Changing a nanobody against a peanut replication protein A domain

The target is the first OB fold domain of the Replication protein A 70 kDa DNA-binding subunit B/D first OB fold domain-containing protein from Arachis hypogaea, the peanut.

Target sequence: MPHPFDMISKMHPPREAWKLKVRVLRPCVVPSFGNHEVPNSIEMILLDEHCEKIQATVKKQLLNRFRDHIVEGQVYRMAYFTVVSNHGSYRVTSHEFKLVFLHQTTVIAVDEDVIPKT

Starting nanobody: QVQLAETGGGLVQPGGARTLSCAASESSSNIYAMGWYRQAPGKPRELVAEIDRNGRTLYGDSLKGRFTISRDNAANTVNLQMNNLAPEDTALYYCNAERIRRRSDGDYWGQGTQVTVSS

Here is the predicted structure of the unmutated complex.
């Protein structure tokens, strides 16, 4: 049966209409540089059924929307991302790109699938 | 068990338009999204368009805004309006209903309806 989800290995800018089925690995709330009690972002790794990994970021403006819905180890159907170059000093995957969540990004928990637990 | 019935395929001239329809035999609470995939000979099946239960749409890259998906909830039907068709749009078009399910169950799929854009 053909797979309806996009492969992480094929992701590229400037397309934003990606549909992924992924497990969330190592989500972490990164504090603001000058005030560690104020959150700045959520950083995470997304893993697909083809064992490919990509870094993903929820920026400060969207934290309240996504913070309580992202659970380590949970598999999600996610869609809509900005895809950007993975050039920052905090690079935790070998993928040339990373994902940035958008206001329109959807995150829906799904039952466990064949995706590795890592 | 949900059955999906496609209609609207056929032969069309370049630049033409066509509407595909997919009727579901019943609604189901485990269906998250319905939509269309297509497969040209020798190519993998690719997303054309989908619409989720909240009305949010997702389109494949190659469509350049020429296609529009809509849902008629009263009829359990999704429609794909295809405009300015070109030979590269020739494919077997499949209706799909995406389920949020455990790993052994697949999506629901229609039998497919052929769209052929003659050059």
């Amino acid at each position: 049966m053909p797979h309806p989800f996009d492969m992480i290995s094929k992701m590229h800018p400037p397309r934003e209409a990606w549909k992924l089925k992924v497990r969330v690995l190592r989500p972490c709330v990164v504090p603001s540089f000058g005030n560690h009690e104020v959150p700045n972002s959520i950083e995470m790794i997304l893993l697909d059924e083809h064992c490919e990994k990509i870094q993903a970021t929820v920026k400060k403006q969207l934290l309240n929307r996504f913070r309580d819905h992202i659970v380590e180890g949970q598999v999600y159907r996610m869609a809509y991302f900005t895809v950007v170059s993975n050039h920052g000093s905090y690079r935790v995957t070998s993928h040339e790109f990373k994902l940035v969540f958008l206001h329109q990004t959807t995150v829906i928990a799904v039952d466990e699938d064949v995706i590795p637990k890592t | 068990q949900v059955q999906l019935a496609e209609t609207g395929g056929g032969l069309v001239q370049p630049g033409g338009a066509r509407t595909l329809s997919c009727a579901a035999s019943e609604s189901s609470s485990n269906i998250y999204a319905m939509g269309w995939y297509r497969q040209a000979p020798g190519k993998p099946r690719e997303l054309v368009a989908e619409i989720d239960r909240n009305g949010r749409t997702l389109y494949g890259d190659s469509l350049k805004g020429r296609f529009t998906i809509s849902r008629d909830n009263a009829a359990n039907t999704v429609n794909l309006q295809m405009n300015n068709l070109a030979p590269e749009d020739t494919a077997l078009y499949y209706c799909n209903a995406e389920r949020i399910r455990r790993r052994s169950d697949g999506d629901y799929w229609g039998q497919g309806t052929q769209v052929t854009v003659s050059s």

Every structure and outcome described here was computed, not measured, so real experiments might tell a different story. Residues are numbered sequentially along each chain as shown.

The first variant carried R102G, in the binder's CDR3 loop, and was compared with the starting design, the first baseline. It would seem that R102G leaves predicted affinity for the target higher. The model had not settled on a placement for the starting design, so there are no reliable old contacts to compare. In the new pose, Gly102 only grazed the target's Val110 and Asp111. Losing a large, charged side chain may have eased the loop into place, but the contacts cannot confirm it. R102G was carried into the new baseline.

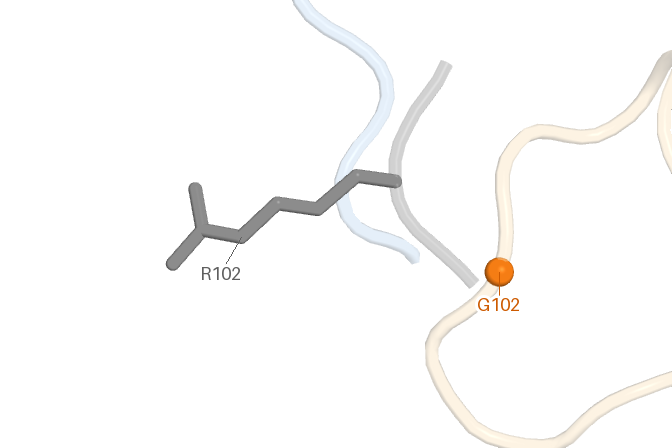
R102G, with the old side chain in gray and the new one in orange; no target residue is close enough to be drawn in blue. The close-ups each come from a single predicted structure, whose polar contacts are dashed; the text follows the consensus of the predictions, so the two can differ.

The next variant combined R101N/R103Q, either side of the new glycine. With both installed, the binder is predicted to prove a far inferior one. In the baseline, Arg101 lightly touched the target's Ala109 and Asp111, and Arg103 lightly touched Arg77 and Glu112. The variant gave no dependable pose. Both changes removed a positive charge near acidic target residues, which may have hurt, though the pair cannot be separated. The baseline stayed as it was.

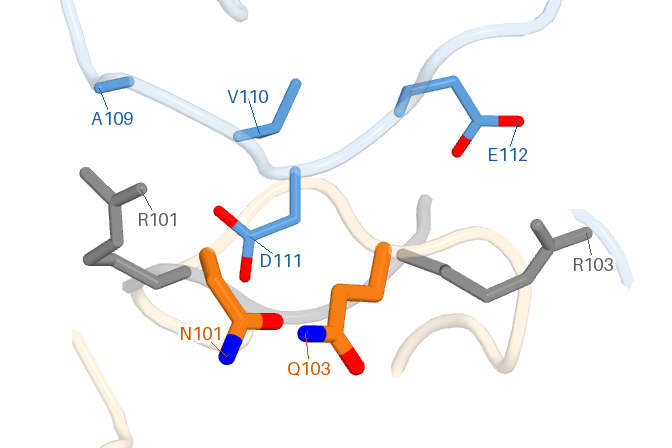
R101N and R103Q laid onto the earlier pose, with the target's Ala109, Val110, Asp111 and Glu112.

E50T/R101N came next, pairing a CDR2 change with the CDR3 change just seen. In this model, the pair appears to leave the binder far worse at binding the target. Glu50 had formed a salt bridge with the target's Lys19, which threonine, having no charge, cannot do. Arg101 again gave up its light contacts with Ala109 and Asp111. The missing salt bridge is a likely contributor, but R101N came along too, and the variant's placement was unresolved. The baseline was kept.

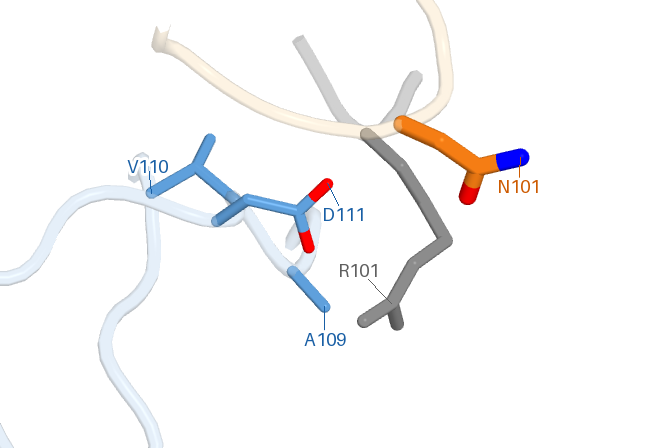
R101N from the E50T/R101N variant, laid onto the earlier pose, with the target's Ala109, Val110 and Asp111.

Y32K/I100L followed, one change in CDR1 and one in CDR3. It would seem that Y32K/I100L leaves predicted affinity far lower. Tyr32 had packed against the target's Ile108, while Ile100 lightly touched Ile108 and Ala109. Putting a charged lysine beside a greasy isoleucine looks like the poorer match, whereas I100L is a mild swap. Still, the two were tested together and no reliable pose emerged. The baseline did not change.

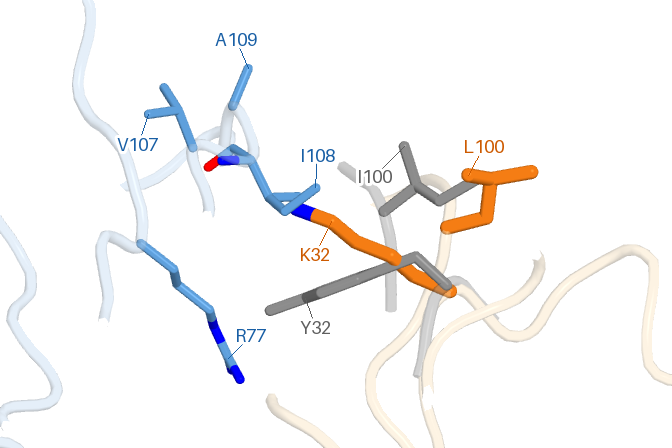
Y32K and I100L laid onto the earlier pose, with the target's Arg77, Val107, Ile108 and Ala109.

Y32W/E98Q returned to position 32 and added a CDR3 change. With Y32W/E98Q installed, the binder is predicted to prove far inferior. Tyr32 had packed on the target's Ile108. Glu98 had packed on His3 and Arg77 and made salt bridges with Lys19 and Arg77. Glutamine is close to glutamate in size but carries no charge, so those salt bridges could not survive. That may explain much of the loss, although Y32W could have contributed. The baseline held.

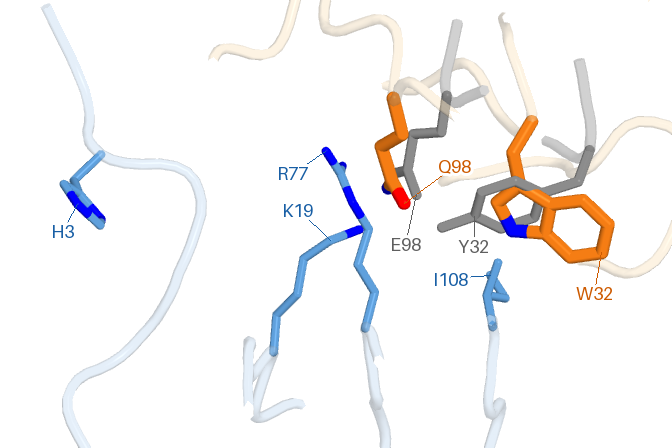
Y32W and E98Q, with the target's His3, Lys19, Arg77 and Ile108.

D105Y changed another CDR3 residue. In this model, D105Y appears to leave the binder better at binding the target. Asp105 had no steady contact; Tyr105 packed on the target's Phe5 and Val110. The whole pose shifted with it. Binder residue Glu50 gained a salt bridge with Arg77, and Asn96 packed on Pro4, while Tyr37 and Glu98 lost contacts with His3. An aromatic side chain plausibly suits Phe5 and Val110 better than a charged one. D105Y joined R102G in the baseline.

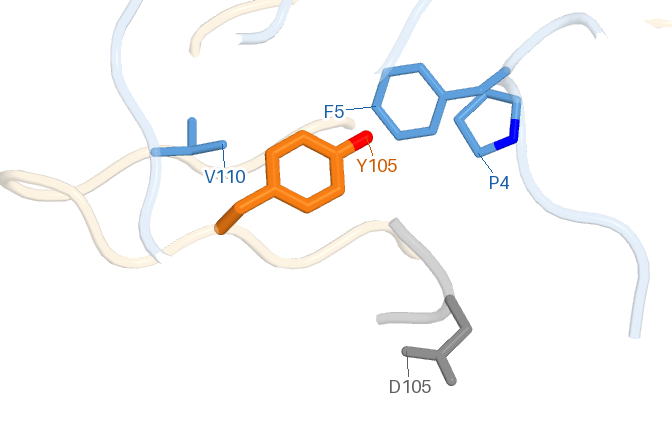
D105Y, the old binder laid onto the new pose, with the target's Pro4, Phe5 and Val110.

E98D then shortened the acid at position 98 while keeping its charge. It would seem that E98D leaves predicted affinity far lower. Glu98 had packed on the target's Pro4 and Lys19 and bridged both Lys19 and Arg77. The variant had no trustworthy pose, so aspartate's own contacts are unknown. Perhaps the shorter side chain could not serve both basic residues. The baseline remained.

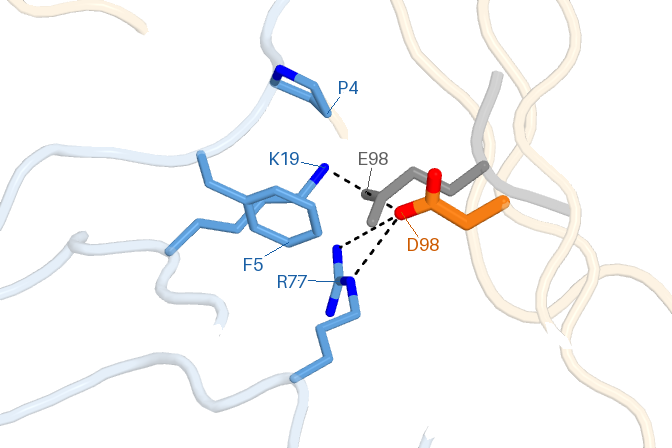
E98D, with the target's Pro4, Phe5, Lys19 and Arg77.

L58I/R103S paired a CDR2 change with a CDR3 change. With L58I/R103S installed, the binder is predicted to prove far inferior. Ile58 kept leucine's packing on the target's Ala17 and Tyr80. At 103, arginine had bonded to Gln74 and packed on Ala109, Val110 and Asp111. Serine kept the backbone pairing with Asp111, packed on Val110 and gained a hydrogen bond to Asp111, but lost Gln74 and Ala109. Contacts from binder residues Asn96, Glu98 and Trp109 also disappeared. Arginine's greater reach probably mattered, though the leucine change cannot be cleared. The baseline was retained.

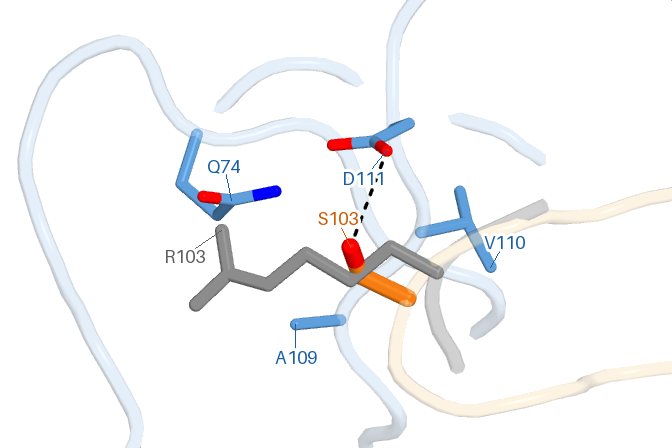
R103S from the L58I/R103S variant, with the target's Gln74, Ala109, Val110 and Asp111.

T57I, in CDR2, swapped a polar side chain for a greasy one. In this model, T57I appears to leave the binder no better or worse at binding the target. Residue 57 used its backbone, not its side chain, to hydrogen bond with the target's Tyr80, and that bond was there before and after. This may be why the swap mattered so little. The threonine stayed in the baseline.

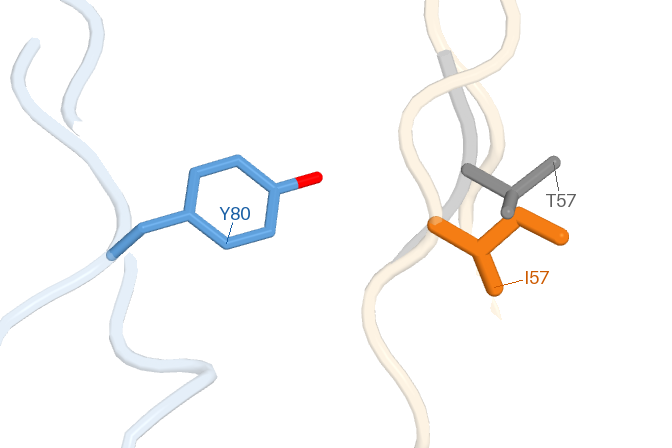
T57I, with the target's Tyr80.

D52L/D107Y replaced two acids, one in CDR2 and one in CDR3. It would seem that D52L/D107Y leaves predicted affinity far higher. Asp52 had no steady contact, and Leu52 did little more than brush the target's Arg77 and Thr106. Asp107 had packed on Pro4; Tyr107 packed on Pro2, His3 and Pro4. Binder residue Asp61 gained a hydrogen bond to the backbone of Glu16, while Tyr37 and Asn96 lost contacts with Pro4. The broad tyrosine seems a good match for that proline-rich stretch, but the two changes were never tested apart. Both entered the baseline, alongside R102G and D105Y.

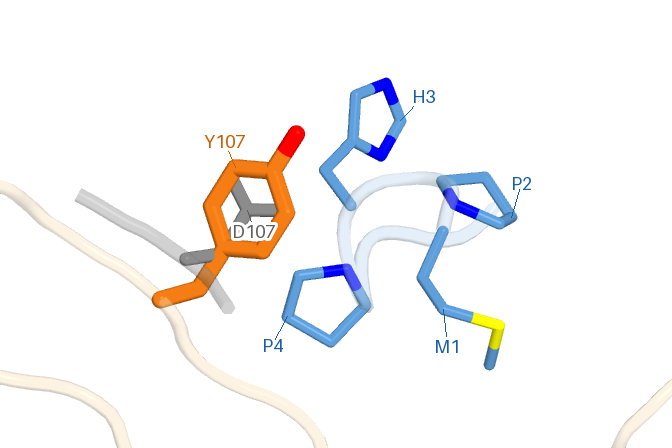
D107Y from the D52L/D107Y variant, with the target's Met1, Pro2, His3 and Pro4.

R56N/E98V changed a CDR2 arginine and the CDR3 glutamate. With R56N/E98V installed, the binder is predicted to prove far inferior. Arg56 had hydrogen bonded to the backbone of the target's His103 and Gln104 and packed on Gln104, despite sitting near the like-charged Arg65. Glu98 had its salt bridges with Lys19 and Arg77, which an uncharged valine cannot make. That loss is a probable factor, but the model gave no firm pose and R56N may share the blame. The baseline was unchanged.

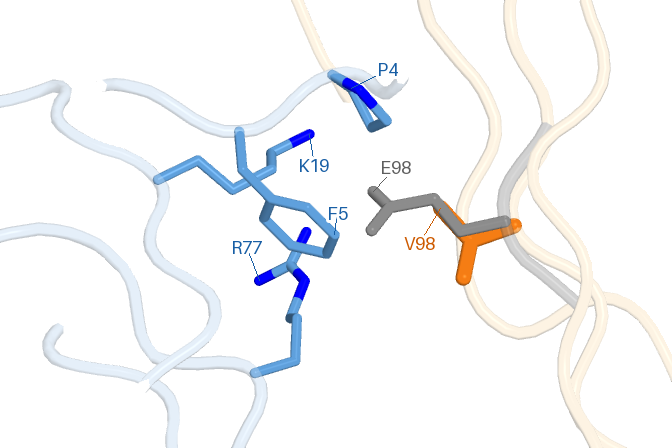
E98V from the R56N/E98V variant, laid onto the earlier pose, with the target's Pro4, Phe5, Lys19 and Arg77.

Y105S tested a small polar side chain at position 105. In this model, Y105S appears to leave the binder far worse at binding the target. Tyr105 had packed on the target's Phe5 and Val110; Ser105 instead made a hydrogen bond to Glu112. Elsewhere, Glu98 lost its packing on Pro4 and Lys19, and Arg56 its packing on Gln104. Serine is probably too small to replace the tyrosine's packing. Tyr105 stayed in the baseline.

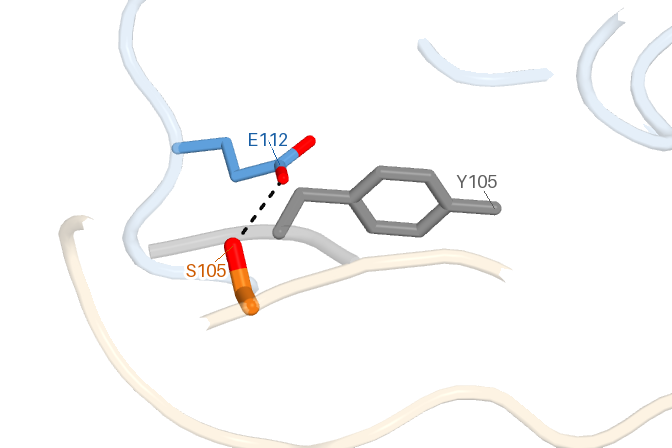
Y105S, the old binder laid onto the new pose, with the target's Glu112.

Y105L put a greasy but non-aromatic side chain at the same place. It would seem that Y105L leaves predicted affinity lower, though this loss was more moderate than with serine. Leu105 still packed on the target's Phe5 and Val110. Yet Asp61 lost its bond to the backbone of Glu16, and Tyr107 its packing on Pro2. Leucine may preserve the greasy contact without matching the aromatic ring. The baseline kept its tyrosine.

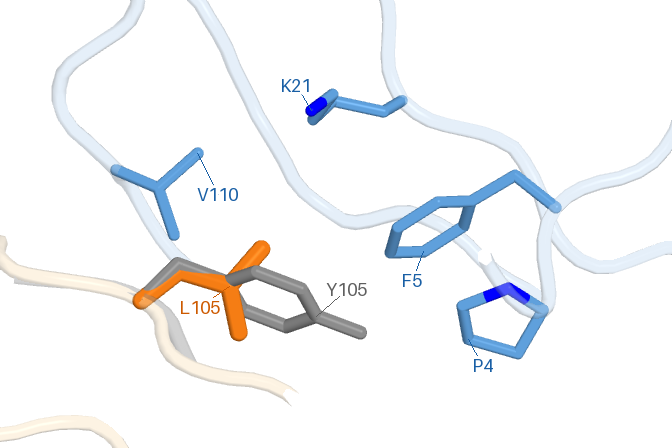
Y105L, with the target's Pro4, Phe5, Lys21 and Val110.

L58F enlarged the CDR2 leucine. With L58F installed, the binder is predicted to prove far inferior. Leu58 had packed on the target's Tyr80 and Gln104, while Phe58 packed on Glu16, Ala17 and Tyr80. The pose shifted, and Tyr32 traded its packing on Arg77 and Ile108 for contacts with Gln104 and Thr106. The bulkier ring may have forced that shift; its own contacts do not explain the drop. Leu58 remained in the baseline.

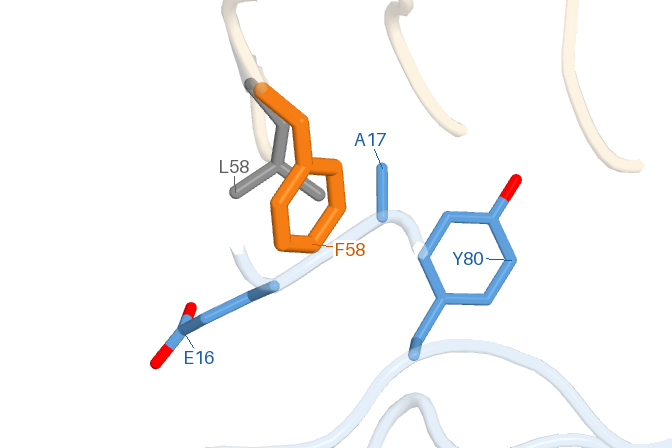
L58F, the old binder laid onto the new pose, with the target's Glu16, Ala17 and Tyr80.

E98D was tried again, now on the improved baseline. In this model, E98D appears to leave the binder far worse at binding the target. This time there was a pose to inspect: Asp98 kept a salt bridge with the target's Arg77 but lost the one with Lys19, along with the packing on Pro4 and Lys19. The pose shifted, and Glu50 lost its own salt bridge with Arg77. Aspartate has the right charge, so its shorter length is the likelier problem. Glu98 stayed.

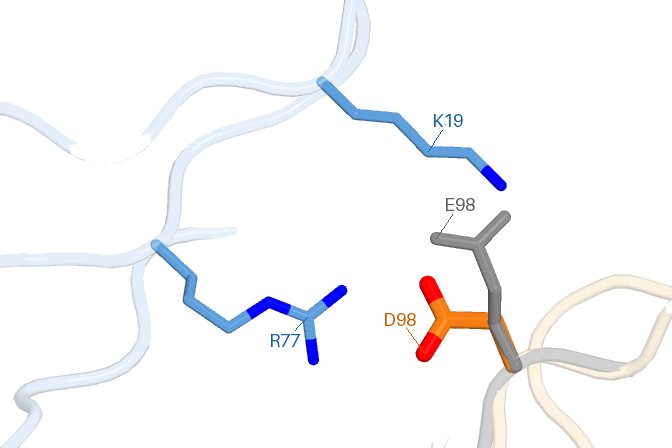
E98D on the later baseline, the old binder laid onto the new pose, with the target's Lys19 and Arg77.

Y105R placed a long, positive side chain at 105. It would seem that Y105R leaves predicted affinity far lower. Arg105 packed on the target's Asp111 rather than on Phe5 and Val110. Tyr107 picked up packing on Phe5, but Tyr94 lost Met1, Glu98 lost Lys19 and Ile100 lost Ile108. Being near an acid apparently did not make up for the lost greasy packing. The baseline was kept.

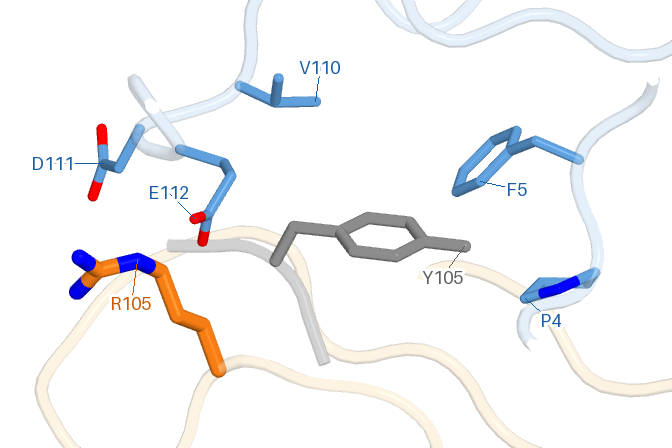
Y105R, with the target's Pro4, Phe5, Val110, Asp111 and Glu112.

R56K/I100V made two conservative changes, in CDR2 and CDR3. With R56K/I100V installed, the binder is predicted to prove an equivalent one. Lys56 kept its bond to the backbone of the target's Gln104 and its packing there, but lost the bond to His103. Val100 still packed on Ile108 and added Val110. Charge was preserved at one site and greasiness at the other, which may be why little changed. Neither change was carried forward.

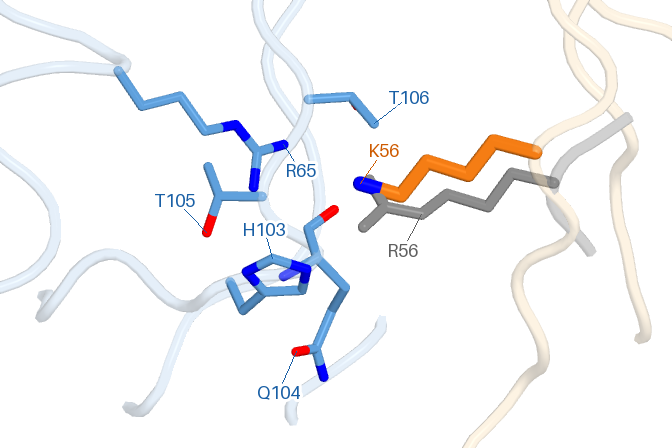
R56K from the R56K/I100V variant, with the target's Arg65, His103, Gln104, Thr105 and Thr106.

Y105D restored the original acid at 105, now within the later baseline. In this model, Y105D appears to leave the binder far worse at binding the target. Asp105 packed on the target's Ile108 instead of Phe5 and Val110. The pose shifted, Tyr32 lost Ile108, and Asp61 lost its contacts with Arg15 and Glu16. A charged side chain is likely a poor partner for these greasy residues. Tyr105 stayed in place.

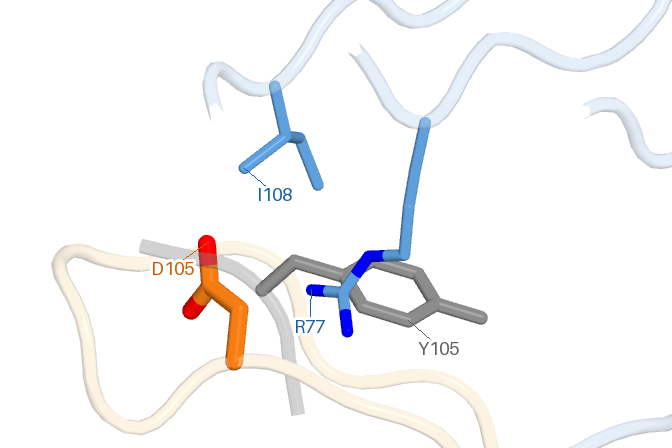
Y105D, the old binder laid onto the new pose, with the target's Arg77 and Ile108.

E98R reversed the charge at position 98. It would seem that E98R leaves predicted affinity far lower. Glu98 had bridged the target's Lys19 and Arg77; an arginine there would face two residues of its own charge. Repulsion is the natural inference, although no reliable pose was available to show it. The baseline stood.

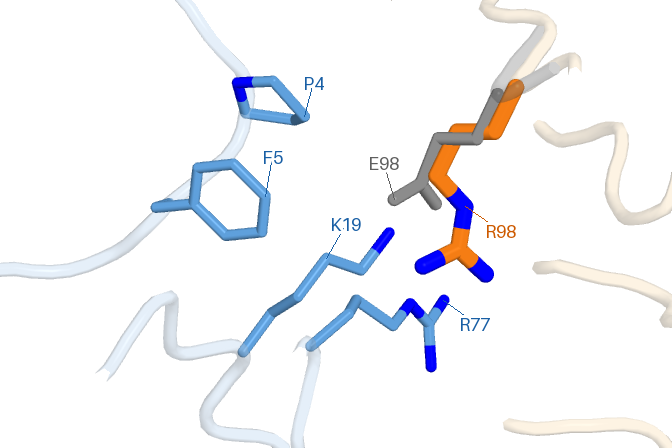
E98R laid onto the earlier pose, with the target's Pro4, Phe5, Lys19 and Arg77.

The overall best was therefore the baseline carrying R102G, D105Y, D52L and D107Y, predicted to bind far better than the starting design, with a confident modelled interface.

Best design: QVQLAETGGGLVQPGGARTLSCAASESSSNIYAMGWYRQAPGKPRELVAEILRNGRTLYGDSLKGRFTISRDNAANTVNLQMNNLAPEDTALYYCNAERIRGRSYGYYWGQGTQVTVSS

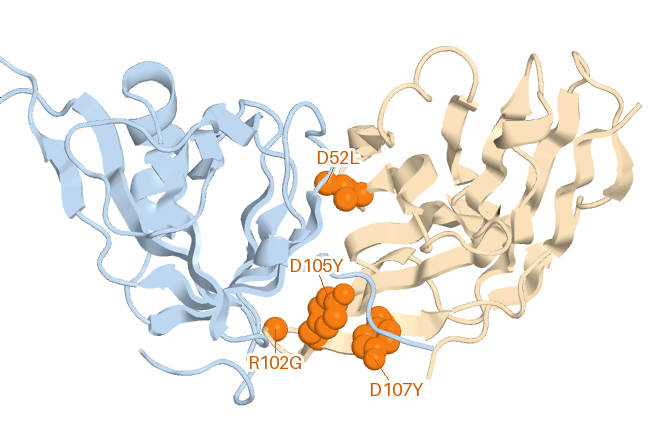
The whole final complex, target in pale blue and binder in pale orange, with the side chains that differ from the start as orange spheres.

What does this target seem to want? The predictions most consistently favor glutamate at binder position 98, where it reaches both Lys19 and Arg77. Aspartate did far worse alone, twice, as did arginine; glutamine and valine also fell far behind, though each arrived with another change. Glu50 appears to support the same basic patch, but its only test was a paired one.

Position 105 favors tyrosine against Phe5 and Val110. Leucine came closest, while serine, arginine and aspartate fared far worse, so small or charged side chains are best avoided there. Tyrosine at 107 looks promising beside Pro2, His3 and Pro4, with the caution that it arrived together with D52L.

At 58, the predictions favor leucine: phenylalanine did far worse alone, and isoleucine was tested only alongside R103S. A long, positive side chain at 103 looks useful near Gln74 and Asp111, but both of its replacements came in pairs. Position 56 seems to tolerate lysine in place of arginine, and position 100 valine in place of isoleucine. Position 57 appears indifferent to its side chain. Tyr32 packs on Arg77 and Ile108 and looks worth keeping, though neither of its replacements was tested alone.